Mutating a nanobody against a rhodanese domain

The target is a rhodanese domain-containing protein from Cytophagia, and its sequence here may be one domain of a longer chain.

Target sequence: MQKNTFTDISLSEMQQLRSNTDTVVVDVRESWEFEEFNEGGINIPLADIRQKRDLLDPFQTIIVICTNGVRSKVAAMDYCRVPEWADKKILHVKGGIIESV

The binder is a nanobody, a single antibody domain of 123 residues that reaches its target mainly through three loops. Its residues are numbered sequentially along the chain.

Starting binder sequence: QVQLQESGGGLVQAGGSLRLSCAASGRTSSLAAIGWFRQAPGKEREFVTAILLKIDLTNYADSVKGRFTISRDNAKNTAYLQMNSLKPEDTAVYYCAGSEINTGYREEYFDYWGQGTQVTVSS

All structures and outcomes below are computed by a model; nothing is measured at the bench.

In the modelled starting complex, the binder's first loop places Ala32 against the target's Thr21. In the second loop, Lys54 forms a salt bridge with the target's Asp22 and also touches Pro58 and Phe59, Ile55 sits against Leu55, Pro58 and Phe59, and Leu57 meets Ile42. The third loop does the most. Its Ile101 lies on the target's Arg18 and Ser19, Asn102 hydrogen-bonds to the backbone of Thr21 and Thr23 and rests on Phe59, and Thr103 hydrogen-bonds to the backbone of Gly40. Further along, Tyr105 contacts Phe34 and Asn38, Arg106 hydrogen-bonds to the backbone of Asn38, and Tyr109 does the same with Glu39. Each trial below mutates the working design, the best binder so far.

The first trial makes two neighbouring mutations in the first loop, serine 30 to leucine and leucine 31 to lysine. Both old residues only graze the target's Thr21. Is the variant predicted to bind worse than the working design? Yes, far worse, and the working design stays as it is. The model finds no dependable placement for the new side chains, so there are no contacts to read. A possible reason is that the pair puts a greasy residue where a small polar one was, and a charge where a greasy one was.

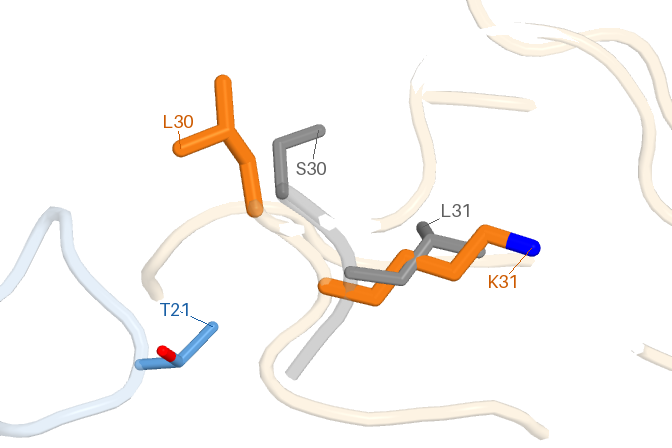
Serine 30 to leucine and leucine 31 to lysine, laid onto the earlier design's pose near the target's Thr21; old side chains are gray, new ones orange and the target's blue. Dashes in these pictures mark polar contacts in a single prediction; some don't hold up in repeat predictions, and the text doesn't count them.

Now take serine 30 to valine, again beside Thr21, together with isoleucine 55 to tyrosine in the second loop. Ile55 sits among the target's Leu55, Pro58 and Phe59. Which word fits the variant's predicted binding, stronger or weaker? Weaker, by a large margin, and the mutations are dropped. Again no reliable pose emerges. Tyrosine is bulkier than isoleucine and carries a polar hydroxyl, so it may suit this greasy patch poorly, though Val30 could share the blame.

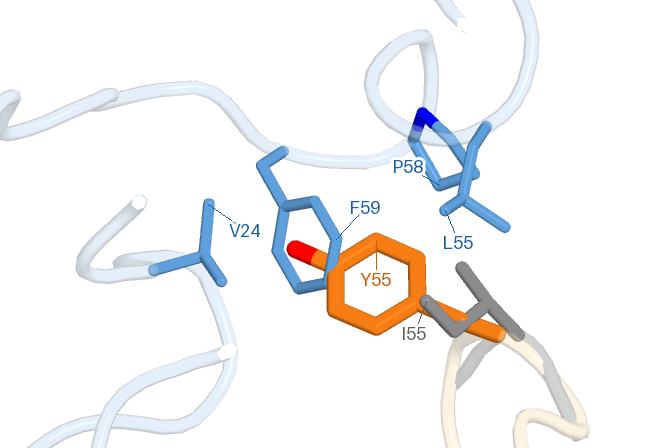
Isoleucine 55 to tyrosine, laid onto the earlier design's pose, with the target's Val24, Leu55, Pro58 and Phe59.

The next trial pairs alanine 32 to tyrosine with asparagine 102 to valine. Ala32 lies against the target's Thr21, while Asn102 hydrogen-bonds to the backbone of Thr21 and Thr23 and touches Phe59. Do these mutations tighten or loosen the predicted grip? They loosen it badly, and the working design is unchanged. The new contacts cannot be trusted. What is certain is that valine's side chain cannot form hydrogen bonds, so Asn102's bonds cannot be replaced in kind; the much larger Tyr32 may add to the harm.

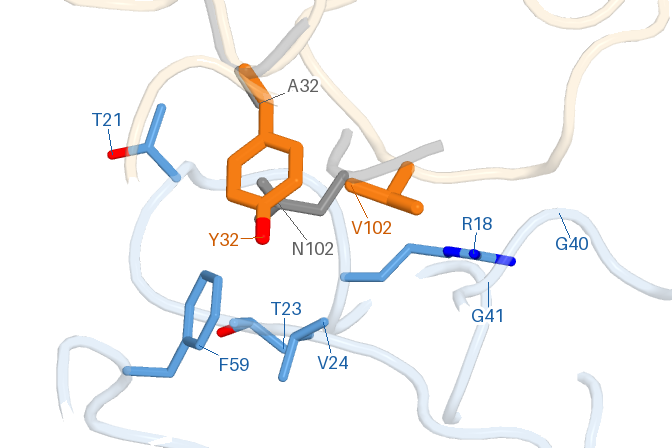
Asparagine 102 to valine and alanine 32 to tyrosine, laid onto the earlier design's pose, with target residues including Thr21, Thr23 and Phe59.

Suppose the third loop takes glutamate 100 to aspartate and asparagine 102 to histidine. Glu100 brushes the target's Arg18, Ser19, Asn20 and Thr21, and Asn102 makes the bonds just described. Is the variant worse than the working design? Yes, the prediction is far worse, and neither mutation is kept. His102 still bonds to the backbone of Thr21 and touches Phe59, and its own backbone pairs with Gly41, but the bond to Thr23 is gone. Asp100 reaches only Arg18 and Ser19. Elsewhere, Ala32 loses Thr21 and Lys54 loses its packing on Asp22, while Tyr109 gains a bond to Glu39. Histidine seems an incomplete substitute for asparagine here.

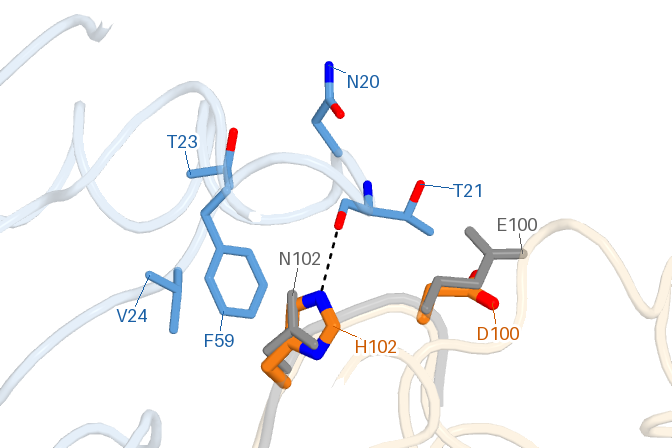
Asparagine 102 to histidine and glutamate 100 to aspartate, with the target's Asn20, Thr21, Thr23, Val24 and Phe59.

Asparagine 102 to threonine keeps a side chain that can hydrogen-bond, and arginine 106 to lysine keeps a positive charge. The old Asn102 holds the backbone of Thr21 and Thr23, and the old Arg106 that of Asn38. Is predicted binding stronger or weaker? Weaker, again by a lot, so the working design stands. No trustworthy contacts appear for either residue. Threonine is smaller than asparagine and lacks its amide group, which may be enough to lose the paired bonds, but the trial does not separate the two mutations.

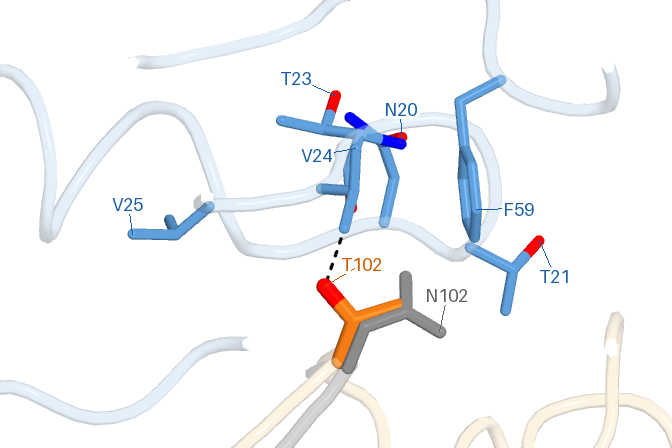
Asparagine 102 to threonine, with the target's Asn20, Thr21, Thr23, Val24, Val25 and Phe59.

What if two adjacent residues both become aromatic, asparagine 102 to tyrosine and threonine 103 to tyrosine? Besides Asn102's bonds, this puts at stake Thr103's hydrogen bond to the backbone of Gly40. Does the change tighten or loosen the modelled hold? It loosens it greatly, and the pair is discarded. The model cannot settle the new side chains. Two large rings in place of two compact polar residues probably ask for more room than this stretch offers.

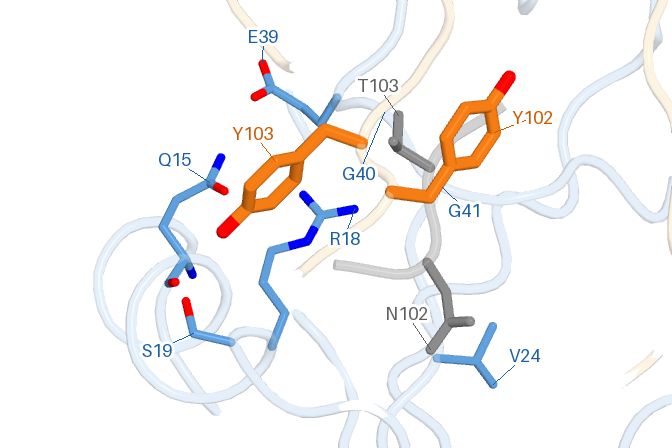
Asparagine 102 to tyrosine and threonine 103 to tyrosine, laid onto the earlier design's pose, with target residues including Arg18, Gly40 and Gly41.

Another pair is isoleucine 101 to aspartate and asparagine 102 to valine. Ile101 lies on the target's Arg18 and Ser19, and Asn102 has its usual backbone bonds. Is this variant predicted to be worse than the working design? Yes, far worse, and nothing carries forward. Without a confident pose, no new contacts can be named. Aspartate could in principle attract Arg18, yet any such gain does not rescue the pair. Valine again lacks hydrogen-bonding groups in its side chain, which probably counts against it.

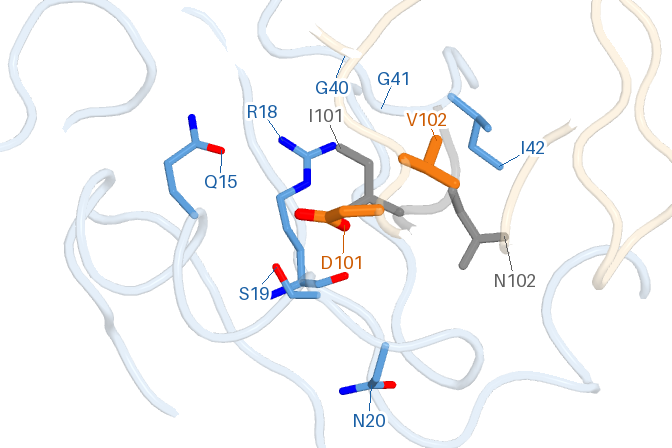
Asparagine 102 to valine and isoleucine 101 to aspartate, laid onto the earlier design's pose, with target residues including Arg18, Ser19 and Gly41.

Two conservative mutations come next in the second loop, lysine 54 to arginine and isoleucine 55 to valine. Lys54 has its salt bridge with the target's Asp22 and contacts on Pro58 and Phe59; Ile55 covers Leu55, Pro58 and Phe59. Stronger or weaker? Predicted weaker, and by a large step, so the old pair stays. Arg54 keeps the salt bridge and adds a bond to the backbone of Pro58, and Tyr109 gains one to Glu39. Val55, however, no longer reaches Leu55. Its smaller side chain may leave that spot underfilled, though such a small loss hardly explains so large a drop.

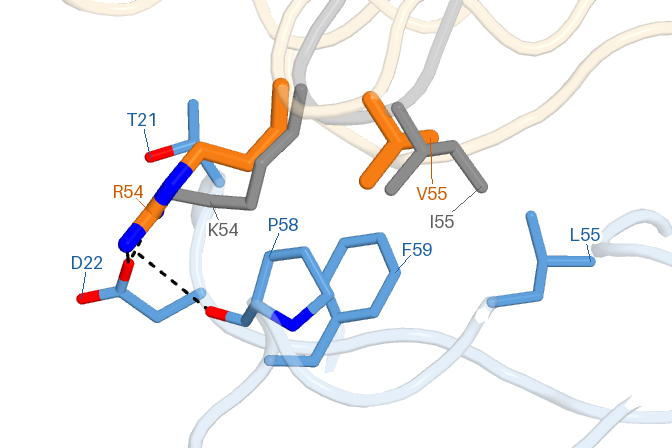
Lysine 54 to arginine and isoleucine 55 to valine, with the target's Thr21, Asp22, Leu55, Pro58 and Phe59.

Three mutations now arrive at once: alanine 32 to arginine, asparagine 102 to leucine and threonine 103 to serine. The old residues touch Thr21, bond to the backbone of Thr21 and Thr23, and bond to the backbone of Gly40, in that order. Do they tighten or loosen the predicted grip? They loosen it severely, and the working design remains. No pose can be relied on. Leucine cannot supply the side-chain hydrogen bonds of asparagine, and a long charged Arg32 replaces a small alanine; either could contribute.

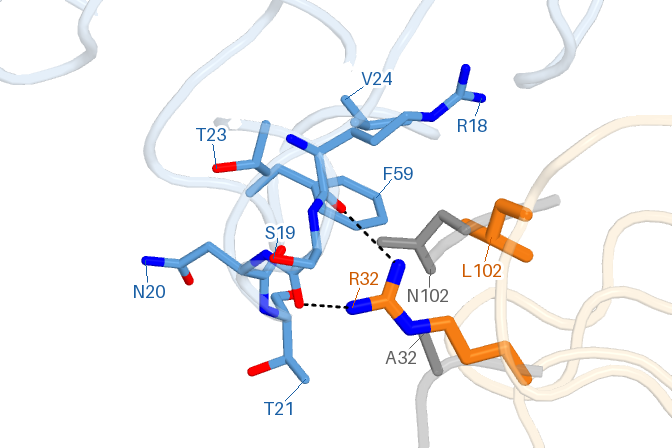
Asparagine 102 to leucine and alanine 32 to arginine, with target residues including Thr21, Thr23 and Phe59.

Consider leucine 31 to alanine with arginine 106 to leucine. Leu31 only grazes the target's Thr21, while Arg106 hydrogen-bonds to the backbone of Asn38. Is the variant worse than the working design? Yes, far worse by prediction, and it is set aside. Ala31 still grazes Thr21, Leu106 rests on Asn38 without the bond, and Tyr109 gains a bond to Glu39. Swapping a polar contact for a greasy one beside polar Asn38 may be unfavourable, but these modest changes do not account for the size of the fall.

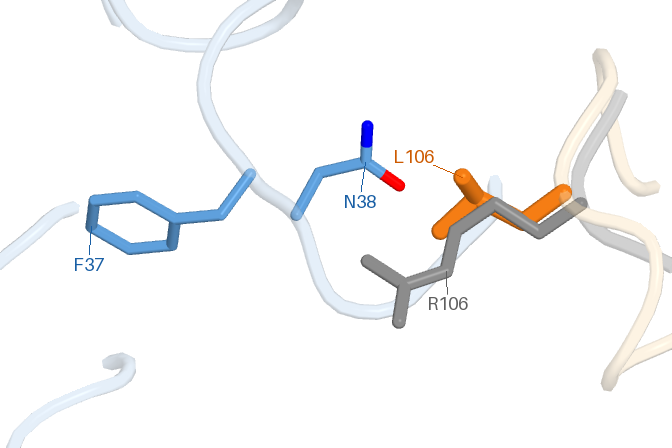
Arginine 106 to leucine, with the target's Phe37 and Asn38.

Alanine 32 to isoleucine is now joined by tyrosine 105 to proline. Ala32 touches Thr21, and Tyr105 lies against the target's Phe34 and Asn38. Is the predicted binding stronger or weaker? Much weaker, and the working design does not change. The contacts cannot be read with confidence. Proline stiffens the backbone, which may disturb a loop that needs its present shape, and Ile32 is bulkier than alanine.

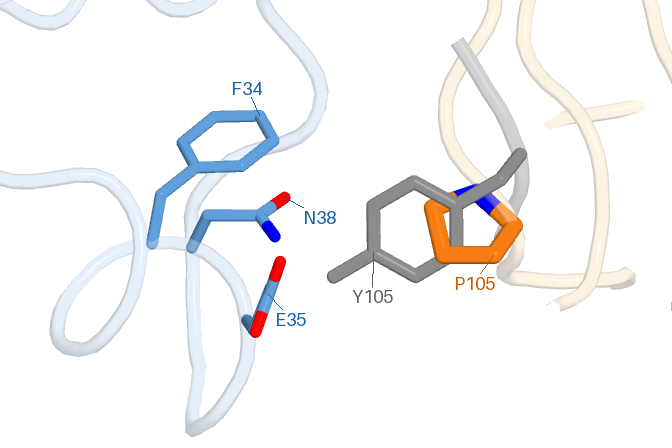
Tyrosine 105 to proline, laid onto the earlier design's pose, with the target's Phe34, Glu35 and Asn38.

The same two positions change again, with alanine 32 to lysine and tyrosine 105 to histidine, and leucine 57 to isoleucine is added. Leu57 sits on the target's Ile42. Would the trio tighten or loosen the hold? Loosen it, by a wide margin in the prediction, so none of the three is kept. Once more there is no settled pose. The long, charged Lys32 may be a poor stand-in for a small alanine, but three changes together cannot be untangled.

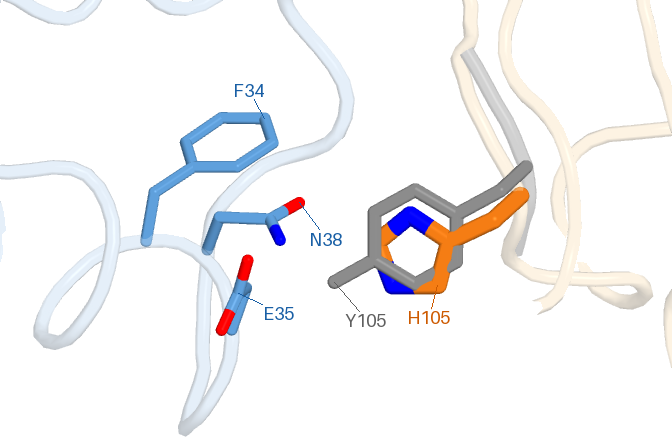
Tyrosine 105 to histidine, laid onto the earlier design's pose, with the target's Phe34, Glu35 and Asn38.

Next come serine 29 to phenylalanine, in the first loop, and glycine 104 to isoleucine, in the third. Ser29 only grazes Thr21, and Gly104 has no steady contact with the target. Is this variant worse than the working design? No, it is predicted to be better, and it becomes the working design. Phe29 still only grazes Thr21, but Ile104 now rests on the target's Ile42, and Tyr105 gains contact with Glu35. A greasy side chain meeting another is a likely source of the gain, although Phe29 is not tested alone.

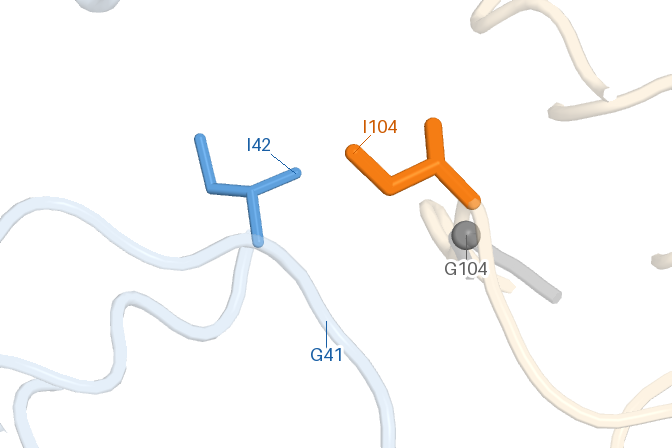
Glycine 104 to isoleucine, with the target's Gly41 and Ile42.

From this new working design, leucine 52 goes to isoleucine and glutamate 108 to arginine. Leu52, in the second loop, touches the target's Ile42; Glu108 has no steady contact. Is the predicted binding stronger or weaker? Stronger, and both mutations carry forward. Arg108 forms a salt bridge with the target's Glu39, and the backbone of Glu100 pairs with that of Asn20. On the other side, Ile52 only brushes Ile42 and Phe59, and Tyr105 loses its contacts with Glu35. Replacing a negative charge near Glu39 with a positive one is the plausible cause.

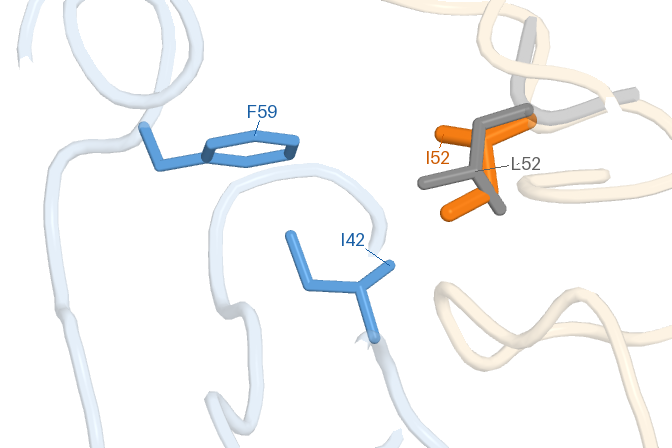
Leucine 52 to isoleucine, with the target's Ile42 and Phe59.

Three third-loop mutations follow: tyrosine 105 to threonine, arginine 106 to glycine and tyrosine 109 to phenylalanine. Tyr105 lies on the target's Phe34, Arg106 bonds to the backbone of Asn38, and Tyr109 bonds to Glu39 through both its backbone and its side chain while packing on Glu39 and Gly40. Do these tighten or loosen the predicted grip? They tighten it, and the trio joins the working design. Thr105 stays on Phe34, Phe109 keeps its packing, and Gly106 touches nothing steadily. Thr103 now packs on Gly40, and the backbone of Ile104 pairs with that of Gly41. Those gains may outweigh the lost hydrogen bonds, but the contacts do not prove it.

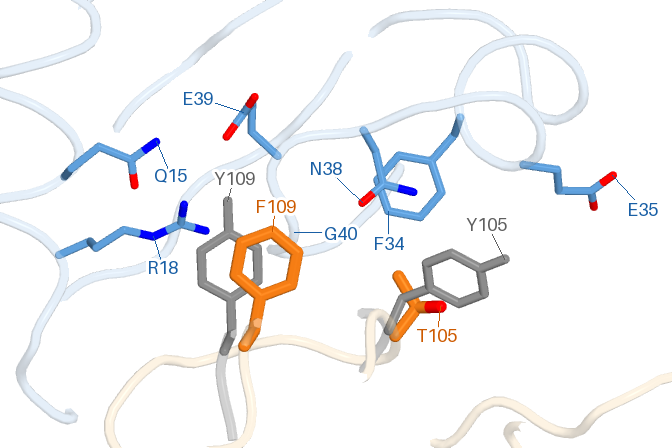
Tyrosine 109 to phenylalanine and tyrosine 105 to threonine, with target residues including Phe34, Asn38, Glu39 and Gly40.

What about glutamate 100 to histidine, isoleucine 104 to threonine and arginine 108 to alanine? Glu100 brushes Arg18, Ser19 and Asn20; Ile104 packs on Ile42; Arg108 has its salt bridge with Glu39 and a bond to the backbone of Asn38. Is the variant worse than the working design? Yes, it is predicted to be worse, and the working design is kept. His100 brushes the same residues, and Thr104 keeps the backbone pairing with Gly41 but loses Ile42. Ala108 touches nothing steadily, and Thr103 loses Gly40. The missing charge pair and greasy contact probably both matter.

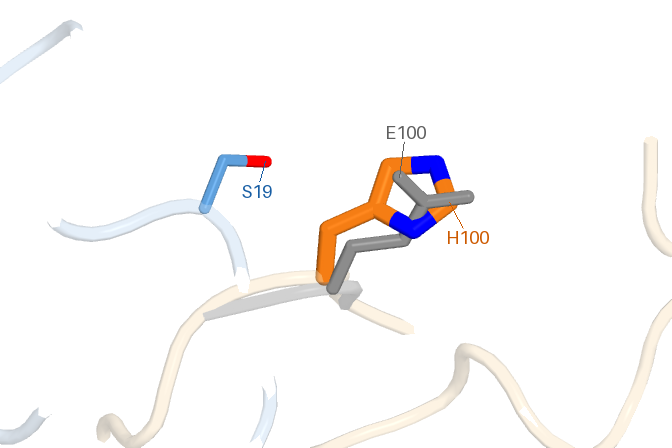
Glutamate 100 to histidine, with the target's Ser19.

The last trial joins asparagine 102 to leucine with phenylalanine 109 to tyrosine, which restores the starting residue at 109. Asn102 bonds to the backbone of Thr21 and Thr23 and packs on Val24 and Phe59; Phe109 packs on Glu39 and Gly40. Is predicted binding stronger or weaker? Far weaker, and the working design stands. The binder settles in a different pose. Leu102 now packs on the target's Glu13, Gln16 and Leu17, with backbone hydrogen bonds to Gln16 and Asn20, while Tyr109 has no steady contact. Leucine's side chain cannot keep asparagine's hydrogen bonds, which may help to release the original pose.

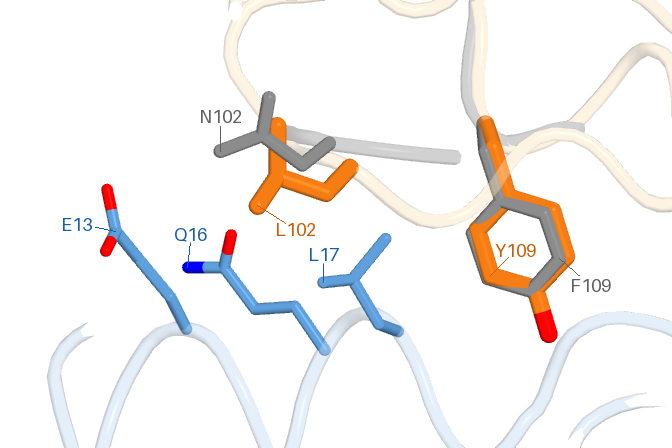
Asparagine 102 to leucine and phenylalanine 109 to tyrosine, with the old binder laid onto the new pose and the target's Glu13, Gln16 and Leu17.

The overall best is therefore the design carrying Phe29, Ile52, Ile104, Thr105, Gly106, Arg108 and Phe109, predicted to be far better than the start.

Final binder sequence: QVQLQESGGGLVQAGGSLRLSCAASGRTFSLAAIGWFRQAPGKEREFVTAIILKIDLTNYADSVKGRFTISRDNAKNTAYLQMNSLKPEDTAVYYCAGSEINTITGERFFDYWGQGTQVTVSS

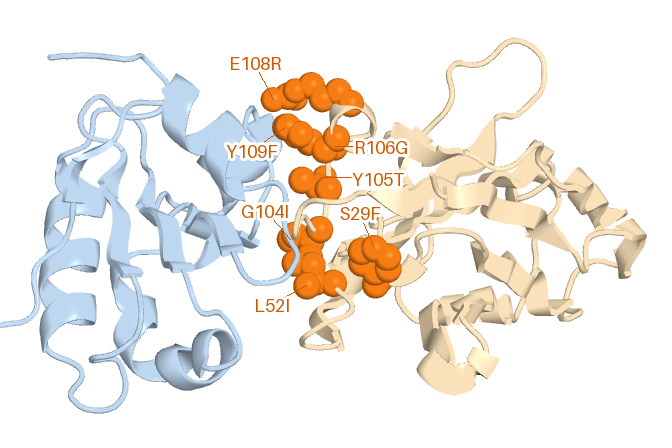
The whole final complex, with the target pale blue, the binder pale orange and the side chains that differ from the start as orange spheres.

What does this target want from a binder? The predictions favor asparagine at 102, hydrogen-bonded to the backbone of the target's Thr21 and Thr23. Valine, histidine, threonine, tyrosine and leucine all accompany large losses there, though always alongside another mutation. They also favor isoleucine at 55, against Leu55, Pro58 and Phe59, since both tyrosine and valine appear in much weaker variants. Lys54 supplies a positive charge for Asp22; arginine keeps that salt bridge, so its own effect stays open.

Near the target's Ile42, a greasy residue at 104 looks useful, beside Leu57. Near Glu39, a positive charge at 108 looks better than a negative or neutral side chain, and phenylalanine at 109 packs well without a hydroxyl. At 32, small alanine is the safer choice, as every larger replacement sits in a much weaker variant. Position 105 accepts threonine against Phe34, whereas proline and histidine appear only in losing combinations. Position 106 accepts glycine within a winning trio, so Arg106's hydrogen bond is not essential in that setting.

The things to avoid are greasy or oversized side chains at 102, bulk at 32, and negative charge at 108 facing Glu39. Because every trial changes at least two residues, these remain leanings of the model, each worth testing alone.